Antibody Fv variants against a bacterial toxin

The binder covers a largely helical patch on a bacterial toxin, taking in some neighbouring strand and loop residues. This surface mixes acidic and basic side chains with polar and hydrophobic ones. The sequence used here may be a single domain of the toxin.

Target: MGSGNSGFFKNTKGALKPEHLLYELIKSDVKFNKEDVLMITKAKNNKIVWLEKGNNLSGLQHIINRHGNQFLAKGITKEDLPVFLKTTIENGKIIGKQGKFNSQPRIIYEVNYNGKVVKVAITISDNGYIVGANPK

Starting Fv: VH: QVQLVQSGAEVKKPGASVKVSCKASGYTSTSYHMHWVRQAPGQGLEWMGRIYISNGTTKYAPRLQDRVTMTRDTSTSTVYMELSSLRSEDTAVYYCAREDFDNHGFYWGQGTTVTVSS VL: DVVMTQSPLSLPVTLGQPASISCKSSQSLVGSFGHTFLHWFQQRPGQSPRRLIYKGSNRDSGVPDRFSGSGSGTDFTLKISRVEAEDVGVYYCMQFIQIPYTFGQGTRLEIK

Structure prediction before any mutation:
Amino acid sequence: MGSGNSGFFKNTKGALKPEHLLYELIKSDVKFNKEDVLMITKAKNNKIVWLEKGNNLSGLQHIINRHGNQFLAKGITKEDLPVFLKTTIENGKIIGKQGKFNSQPRIIYEVNYNGKVVKVAITISDNGYIVGANPK
Amino acid sequence: QVQLVQSGAEVKKPGASVKVSCKASGYTSTSYHMHWVRQAPGQGLEWMGRIYISNGTTKYAPRLQDRVTMTRDTSTSTVYMELSSLRSEDTAVYYCAREDFDNHGFYWGQGTTVTVSS
Amino acid sequence: DVVMTQSPLSLPVTLGQPASISCKSSQSLVGSFGHTFLHWFQQRPGQSPRRLIYKGSNRDSGVPDRFSGSGSGTDFTLKISRVEAEDVGVYYCMQFIQIPYTFGQGTRLEIK
């Protein structure tokens, strides 16, 4: 394996980017920014969902810029957000949907995180990209 | 364990179409490609295309793309391959082959013989 | 198209002896994340193919450890450390980095 690619596959914190999910994302032919992928998981319906570093309009940076203080008030730091979102998508109970935004429904989850019940809305595009998230 | 069962042998005339089915049983998932691969008598393997079951997107070999269509029915775990405008050169055994992403599995159907004769 | 060239095309081997099959691609099969997009398949007489090795060097479940895959970039090798009677058949390499996916011509392994 070439030295230029070793960082993507070595030293990942195993739960955030499992090798088989990264491989499936690559082979799915969906468009994504491969250098910016921070977390990959599957929703309960077995659909791939992933988080990118993003920008002011979508992804982790957007979540931090718009809602970082709201998450912090719930005990979730910006460094925690990838793991928190992964845990929520995998284990959270879907308690509602707000489906007004261009086939990108906002899914309301309830999740037990570090002993506390947290409600969070997550907007996931049809191809599995995490557009945004905010606590409720 | 995944098992792939294909529809039975077909005899066709040139210009006709054939539609082969491939039904998956066992481990239930949509996180896989179903490939179609054919083998003419005494020849090697030729990849025809694949469909990603999770979202239904297809990729076809360019030589066949005007004549091949792949579809899936997730409620029955069945994939279909249709080849139109058949020629004698399309005489082959047609295999479905499933490539799983969540467990590294790779499985082949038993093959379907399609004979095109005038 | 990526051209896959196997050698030899015919491989007579004495039982218990090693066998080696070469597969060369016309371009690198290593993707931008470092994955190797090459599989090895075995087709026994009258049977459907069976994958032996995935992504260049990983043995599939149930494949005997006498089979191994190695190589990188454009040059790949399938080795059988001790050929057994059940190993008779045709072996194919396949690239899946670029559509259309393509196979080598096949290597017929026979017991002499």
């Amino acid at each position: 394996m070439g030295s230029g690619n070793s960082g993507f596959f070595k030293n990942t914190k195993g739960a955030l980017k499992p090798e088989h999910l990264l491989y499936e994302l690559i082979k799915s032919d969906v468009k994504f920014n491969k250098e910016d992928v921070l977390m990959i998981t599957k929703a309960k319906n077995n659909k791939i969902v992933w988080l990118e570093k993003g920008n002011n309009l979508s992804g982790l940076q957007h979540i931090i810029n718009r809602h970082g203080n709201q998450f912090l008030a719930k005990g979730i730091t910006k460094e925690d957000l990838p793991v928190f979102l992964k845990t929520t998508i995998e284990n959270g109970k879907i308690i509602g949907k707000q489906g007004k935004f261009n086939s990108q429904p906002r899914i309301i989850y309830e999740v037990n995180y570090n002993g506390k019940v947290v409600k969070v809305a997550i907007t996931i595009s049809d191809n599995g990209y995490i557009v945004g998230a905010n606590p409720k | 364990q995944v098992q792939l069962v294909q529809s039975g042998a077909e005899v066709k005339k040139p210009g006709a179409s054939v539609k082969v089915s491939c039904k998956a049983s066992g481990y239930t998932s949509t996180s896989y490609h179903m490939h179609w691969v054919r083998q003419a008598p005494g020849q090697g393997l030729e990849w025809m295309g694949r469909i990603y079951i999770s979202n239904g997107t297809t990729k076809y070999a360019p030589r066949l793309q005007d004549r091949v269509t792949m579809t899936r029915d997730t409620s029955t775990s069945t994939v279909y391959m249709e080849l139109s405008s058949l020629r004698s050169e399309d005489t082959a055994v047609y295999y479905c082959a499933r490539e799983d992403f969540d467990n590294h599995g790779f499985y082949w159907g038993q093959g379907t013989t399609v004979t095109v004769s005038s | 198209d990526v051209v896959m060239t196997q050698s030899p095309l015919s491989l007579p081997v004495t039982l218990g002896q090693p066998a080696s099959i070469s597969c060369k691609s016309s371009q690198s099969l290593v993707g931008s994340f470092g994955h190797t997009f090459l599989h090895w398949f075995q087709q026994r007489p009258g049977q459907s193919p069976r994958r032996l090795i995935y992504k260049g060097s990983n043995r599939d479940s149930g494949v005997p450890d006498r089979f191994s895959g190695s190589g990188s970039g454009t040059d790949f090798t399938l080795k059988i450390s001790r050929v057994e009677a059940e190993d008779v058949g045709v072996y194919y390499c396949m690239q899946f980095i670029q559509i259309p996916y393509t196979f080598g011509q096949g290597t017929r392994l026979e017991i002499k």

Every structure here is a model, and every verdict on binding comes from a computed assessment of the interface, not from an experiment. Binder residues carry H: for the heavy chain or L: for the light chain, and target residues have no prefix. Numbering is sequential along each chain. Each candidate is made from the best design so far, the incumbent, and compared with it.

1. L:F96D replaces a phenylalanine in CDR-L3 with aspartate. The starting design cannot be placed reliably on the target, so no contacts can be assigned to the old ring. The mutation is predicted to be strongly beneficial, and the candidate becomes the incumbent. L:D96 forms a salt bridge with K27. A carboxylate can pair with the lysine's positive charge, which probably helps fix the binder in a definite orientation.

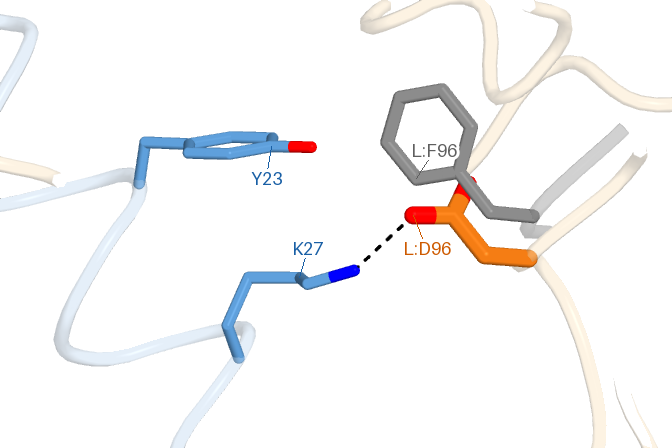
L:F96D is shown with Y23 and K27, with the old side chain in gray, the new one in orange and target residues in blue. Dashes in these pictures mark polar contacts in a single prediction; the text goes by what most predictions agree on, which may be fewer bonds.

2. H:S54N puts asparagine in CDR-H2, where the serine only grazes N46 and K47. The predicted effect is neutral, and the incumbent stands. The asparagine hydrogen-bonds to the backbone of N46, makes a backbone hydrogen bond with K47 and rests against that lysine. These contacts bring no clear gain, perhaps because they only repay the cost of taking polar groups out of water.

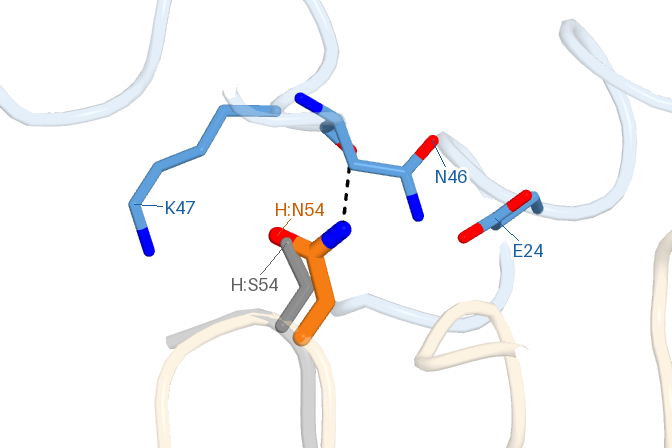
H:S54N is shown with target residues E24, N46 and K47.

3. H:E99Y exchanges a CDR-H3 glutamate, salt-bridged to K27, for tyrosine. This is predicted to be deleterious, so the glutamate stays. The new ring lies against Y23, while K27 gains a backbone hydrogen bond with L:D96 and a hydrogen bond with L:Y101. These additions apparently do not make up for the lost charge pair, suggesting that K27 is best served by having both H:E99 and L:D96 nearby.

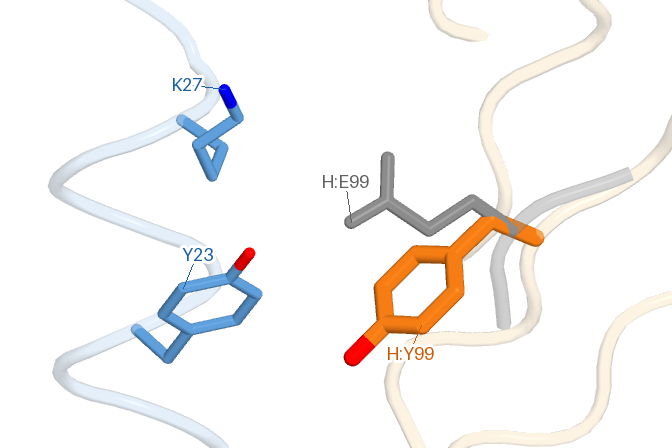
H:E99Y appears beside target residues Y23 and K27.

4. H:S54G removes the CDR-H2 serine side chain at the position that lightly brushes N46 and K47. The mutation is predicted to be strongly deleterious and is dropped. The candidate no longer settles into a dependable pose, and the serine's slight contacts do not explain so large an effect. Since asparagine is tolerated here, one possibility is that glycine's extra backbone freedom unsettles the loop.

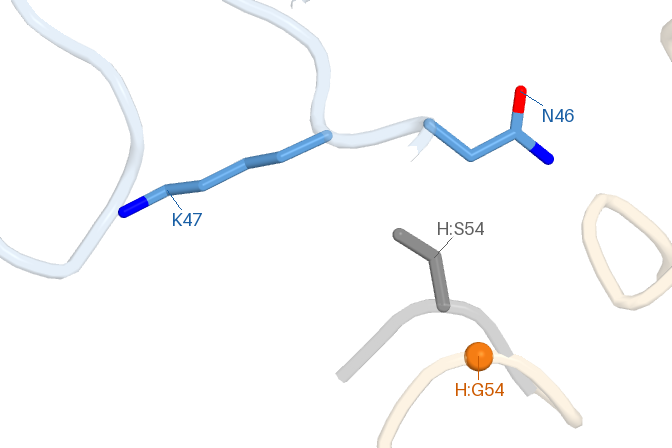
The site of H:S54G is shown with target residues N46 and K47.

5. H:H104Y places tyrosine at a CDR-H3 position where histidine has no consistent contact with the target. It is predicted to be beneficial and joins L:F96D in the incumbent. H:Y104 sits against H20 and Y23 on the helical surface. The longer aromatic side chain probably reaches a patch that histidine leaves uncovered.

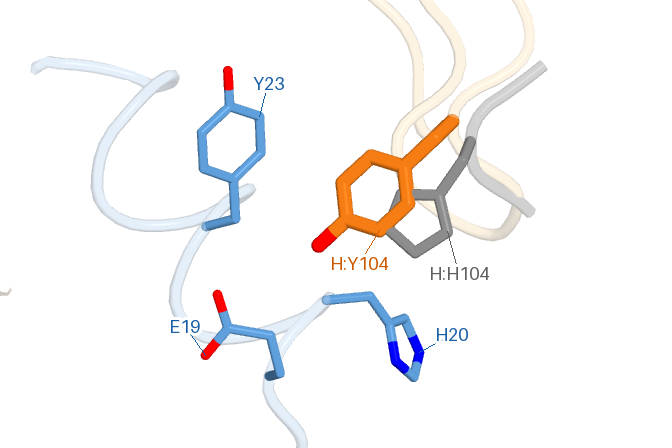
H:H104Y is drawn with target residues E19, H20 and Y23.

6. H:S31T adds a methyl group to a CDR-H1 serine that hydrogen-bonds to E24, K42 and N46. A strongly deleterious effect is predicted, and the incumbent is unchanged. Threonine touches N46 but makes none of the serine's hydrogen bonds. Elsewhere, L:S32 comes against K34 and L:F37 against I26, without offsetting the loss. The hydroxyl is still present, so the likely problem is geometry: a branch at the beta carbon may keep it from pointing toward its partners.

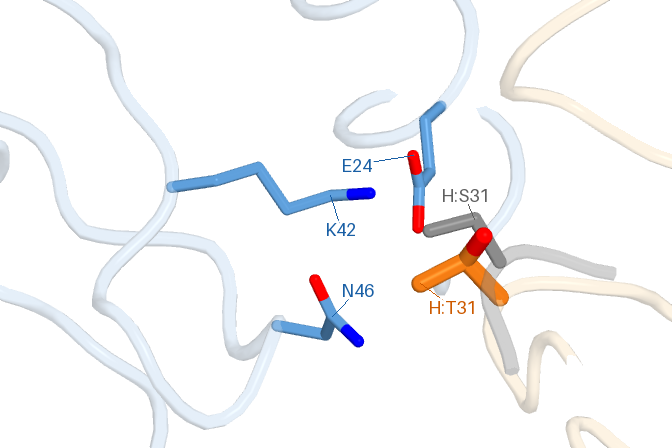
H:S31T is shown among target residues E24, K42 and N46.

7. L:H35F substitutes phenylalanine for a CDR-L1 histidine that hydrogen-bonds to E19 and leans on Y23. The change is predicted to be beneficial, and this candidate takes over as incumbent. L:F35 gives up the hydrogen bond and contacts E19, L22, Y23 and I26. Meanwhile H:Y104 gains a hydrogen bond to E19, and both L:S32 and L:F37 close onto I26. A nonpolar ring plausibly suits the hydrophobic face formed by L22, Y23 and I26, especially as E19 finds another polar partner.

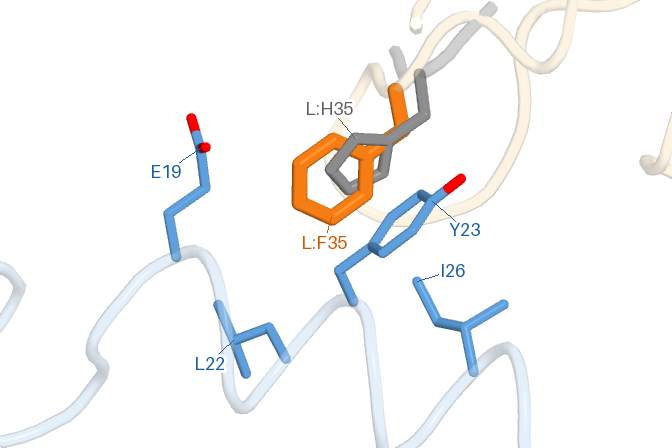
L:H35F appears with target residues E19, L22, Y23 and I26.

8. L:F33Y adds a hydroxyl to a CDR-L1 ring nestled among L22, I26, F32 and K34. The mutation is predicted to be neutral and is not carried forward. Tyrosine keeps the contacts with L22, I26 and K34, loses F32, and hydrogen-bonds to the backbone of K34. L:S32 also gains packing and a hydrogen bond with K34. The gains around the lysine may roughly balance the lost hydrophobic contact.

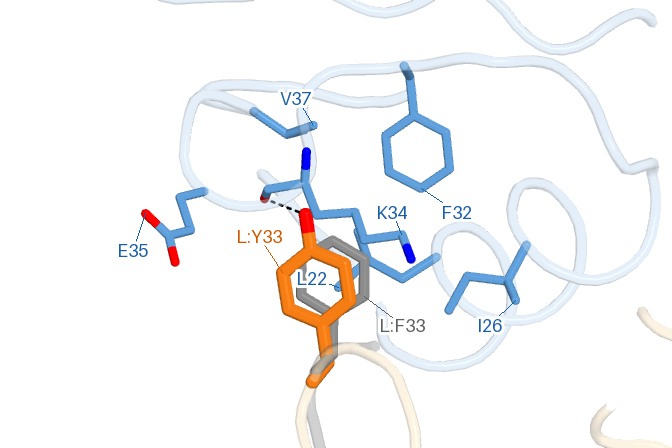
L:F33Y is shown with target residues L22, I26, F32, K34, E35 and V37.

9. H:Y52F takes the hydroxyl off a CDR-H2 tyrosine that hydrogen-bonds to E24 and rests against E24 and S28. Predicted to be deleterious, the mutation is set aside. Phenylalanine preserves the packing on both residues but cannot form the hydrogen bond. That makes the bond to E24 the likely source of tyrosine's advantage.

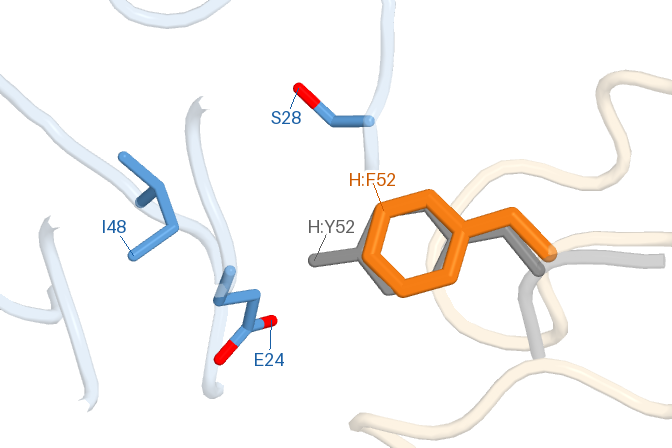
H:Y52F is drawn beside target residues E24, S28 and I48.

10. H:S31I puts isoleucine in place of the CDR-H1 serine, which in the present incumbent hydrogen-bonds to K42 and N46. This is predicted to be strongly deleterious, and serine is retained. Isoleucine contacts E24, and the serine's hydrogen bonds disappear. H:T30 also loses its hydrogen bond to N46, and H:Y52 its packing against E24. A close approach of like charges between H:D102 and E24 goes away, but this does not rescue the candidate. Taken with the threonine result, this suggests a polar site that needs a small, unbranched side chain.

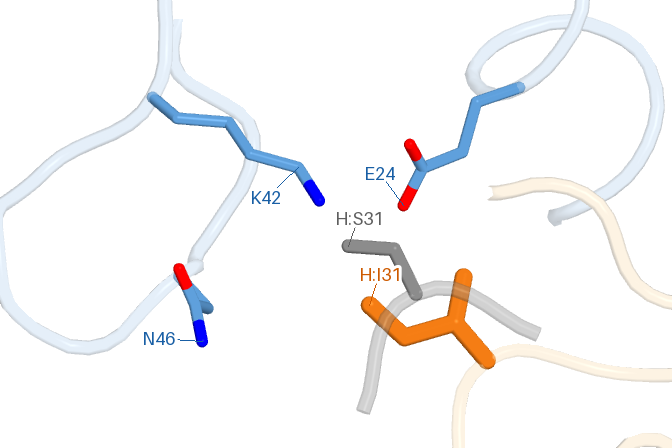
H:S31I appears with target residues E24, K42 and N46.

11. H:F101Q swaps glutamine for a CDR-H3 phenylalanine that lies across Y23, E24 and K27. The predicted effect is strongly deleterious, so the incumbent holds. Glutamine retains only the contact with E24. The wider interface shifts as well: H:Y52 loses its packing against E24 and S28, and H:T30 its hydrogen bond to N46. In exchange, H:R50 hydrogen-bonds to the backbone of K27, L:S32 meets K34 and L:F33 meets V37. A flexible polar chain probably cannot supply the flat surface that seats the binder on the helix.

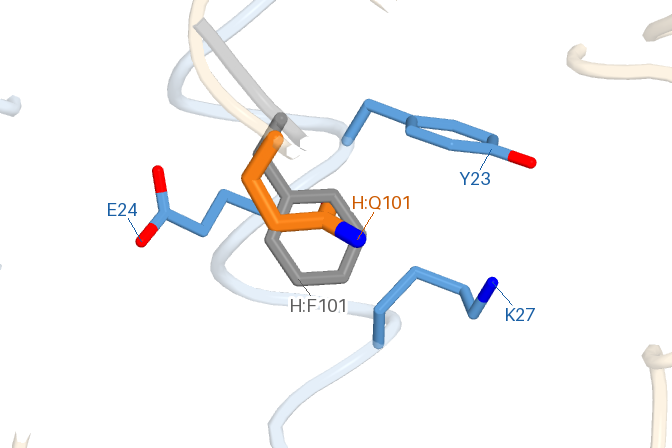
H:F101Q is shown with target residues Y23, E24 and K27, with the old binder overlaid on the new pose.

12. H:E99Y is now made in an incumbent that includes H:H104Y/L:H35F, where the glutamate still forms its salt bridge with K27. In this background the mutation is predicted to be strongly deleterious, and it is not kept. Tyrosine again lies against Y23, and K27 again gains hydrogen bonds with L:D96 and L:Y101. L:D96 also hydrogen-bonds to Y23. This time, however, H:Y104 loses contact with Y23, and L:K55 loses its salt bridge with E19. Disturbing these neighbours, on top of removing a charge pair with K27, may account for the larger penalty.

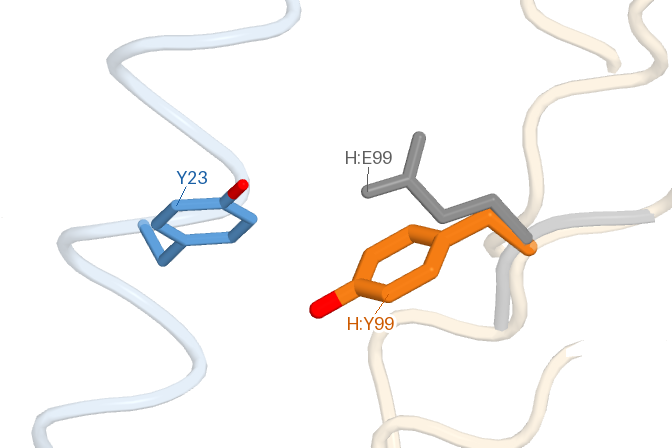
H:E99Y is shown beside target residue Y23, with the old binder superposed on the new pose.

13. H:F101H introduces histidine at the CDR-H3 phenylalanine that spans Y23, E24 and K27. The mutation is predicted to be deleterious, and phenylalanine remains. Histidine stays in contact with E24 and K27 but no longer engages Y23. Its smaller, more polar ring seems to do part of the phenylalanine's job, which would fit a milder penalty than glutamine's.

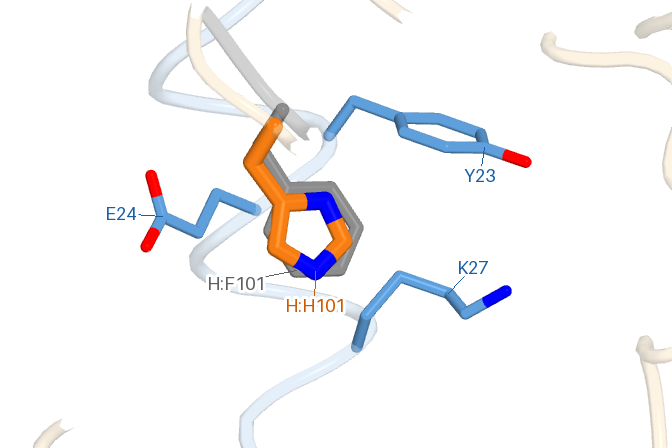
H:F101H is drawn with target residues Y23, E24 and K27.

14. L:I97M changes a CDR-L3 isoleucine with no persistent target contact to methionine. The predicted effect is neutral, leaving the incumbent in place. Methionine does not engage the target steadily either. Although this position adjoins L:D96, it appears to contribute little to the interface with either side chain.

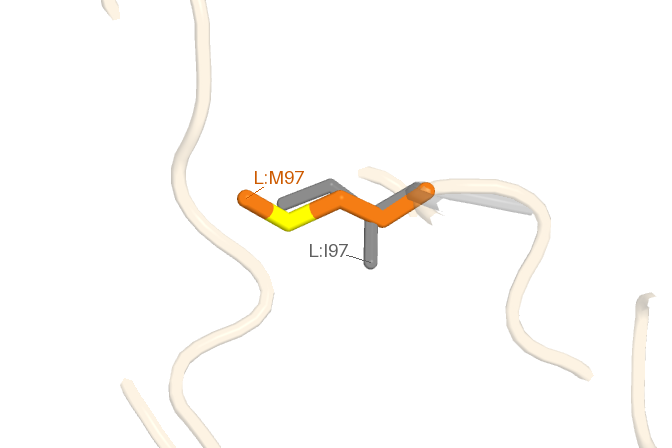
L:I97M is shown with the old binder overlaid on the new pose and no target residue near enough to draw.

15. H:F101W sets tryptophan in place of the CDR-H3 phenylalanine that contacts Y23, E24 and K27. This is predicted to be strongly deleterious, and the candidate is discarded. Tryptophan touches E24 and K27 but misses Y23. H:Y52 also loses its packing against E24, H:K59 its contact with D29, and H:Y104 its hydrogen bond to E19. The bulkier ring may push nearby parts of the binder out of position. Glutamine, histidine and tryptophan all lose Y23, which points to a close match between phenylalanine's shape and this site.

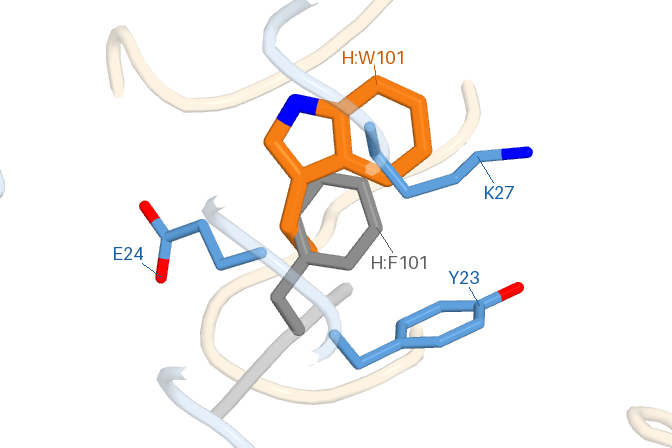
H:F101W appears beside target residues Y23, E24 and K27.

16. L:S32V replaces a CDR-L1 serine resting against I26 with valine. The mutation is predicted to be neutral, so serine is kept. Valine maintains the contact with I26 and extends to F32 and K34. The contacts alone do not explain why this broader packing brings no predicted gain.

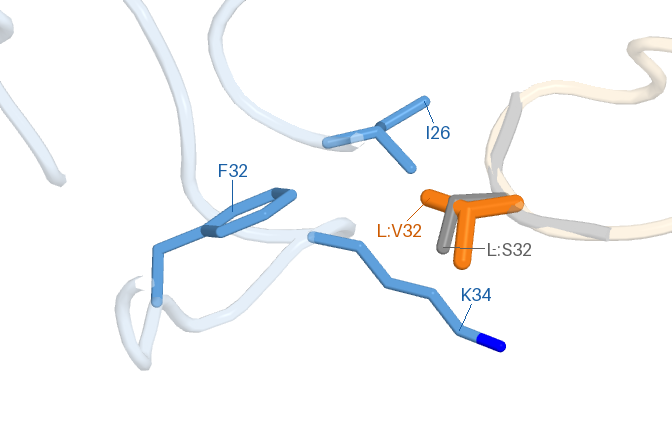
L:S32V is shown with target residues I26, F32 and K34.

The best design overall is candidate 7, which carries H:H104Y/L:H35F/L:F96D. Together these mutations are predicted to be strongly beneficial relative to the start, and the interface is modelled with confidence.

Final Fv: VH: QVQLVQSGAEVKKPGASVKVSCKASGYTSTSYHMHWVRQAPGQGLEWMGRIYISNGTTKYAPRLQDRVTMTRDTSTSTVYMELSSLRSEDTAVYYCAREDFDNYGFYWGQGTTVTVSS VL: DVVMTQSPLSLPVTLGQPASISCKSSQSLVGSFGFTFLHWFQQRPGQSPRRLIYKGSNRDSGVPDRFSGSGSGTDFTLKISRVEAEDVGVYYCMQDIQIPYTFGQGTRLEIK

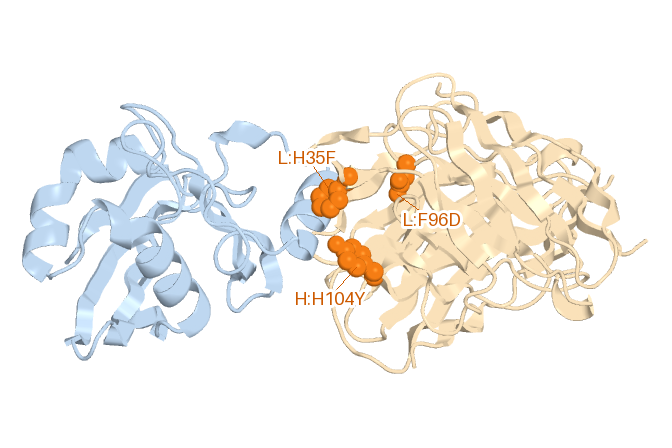
The whole final complex is shown with the target in pale blue, the binder in pale orange and the side chains that differ from the start as orange spheres.

Against this target, the predictions favor acidic side chains at both L:96 and H:99, where they pair with K27. They also favor aromatic cover over the helical surface: phenylalanine at H:101 across Y23, E24 and K27, tyrosine at H:104 against H20 and Y23, and phenylalanine at L:35 against L22, Y23 and I26. L:F33 and L:F37 extend that cover, and tyrosine serves about as well as phenylalanine at L:33.

On the polar side of the site, the models prefer serine at H:31 for hydrogen bonds with K42 and N46, and tyrosine at H:52 for its hydrogen bond with E24. Salt bridges from H:R50 to D29, H:D102 to K42 and L:K55 to E19 are also part of the modelled interface, though no candidate mutates these residues.

The changes to avoid, according to the predictions, are beta-branched residues at H:31, glycine at H:54, loss of the hydroxyl at H:52, tyrosine in place of the acid at H:99, and a larger or more polar side chain at H:101. Extra contacts at H:54 or L:32 are tolerated but do not by themselves improve predicted binding.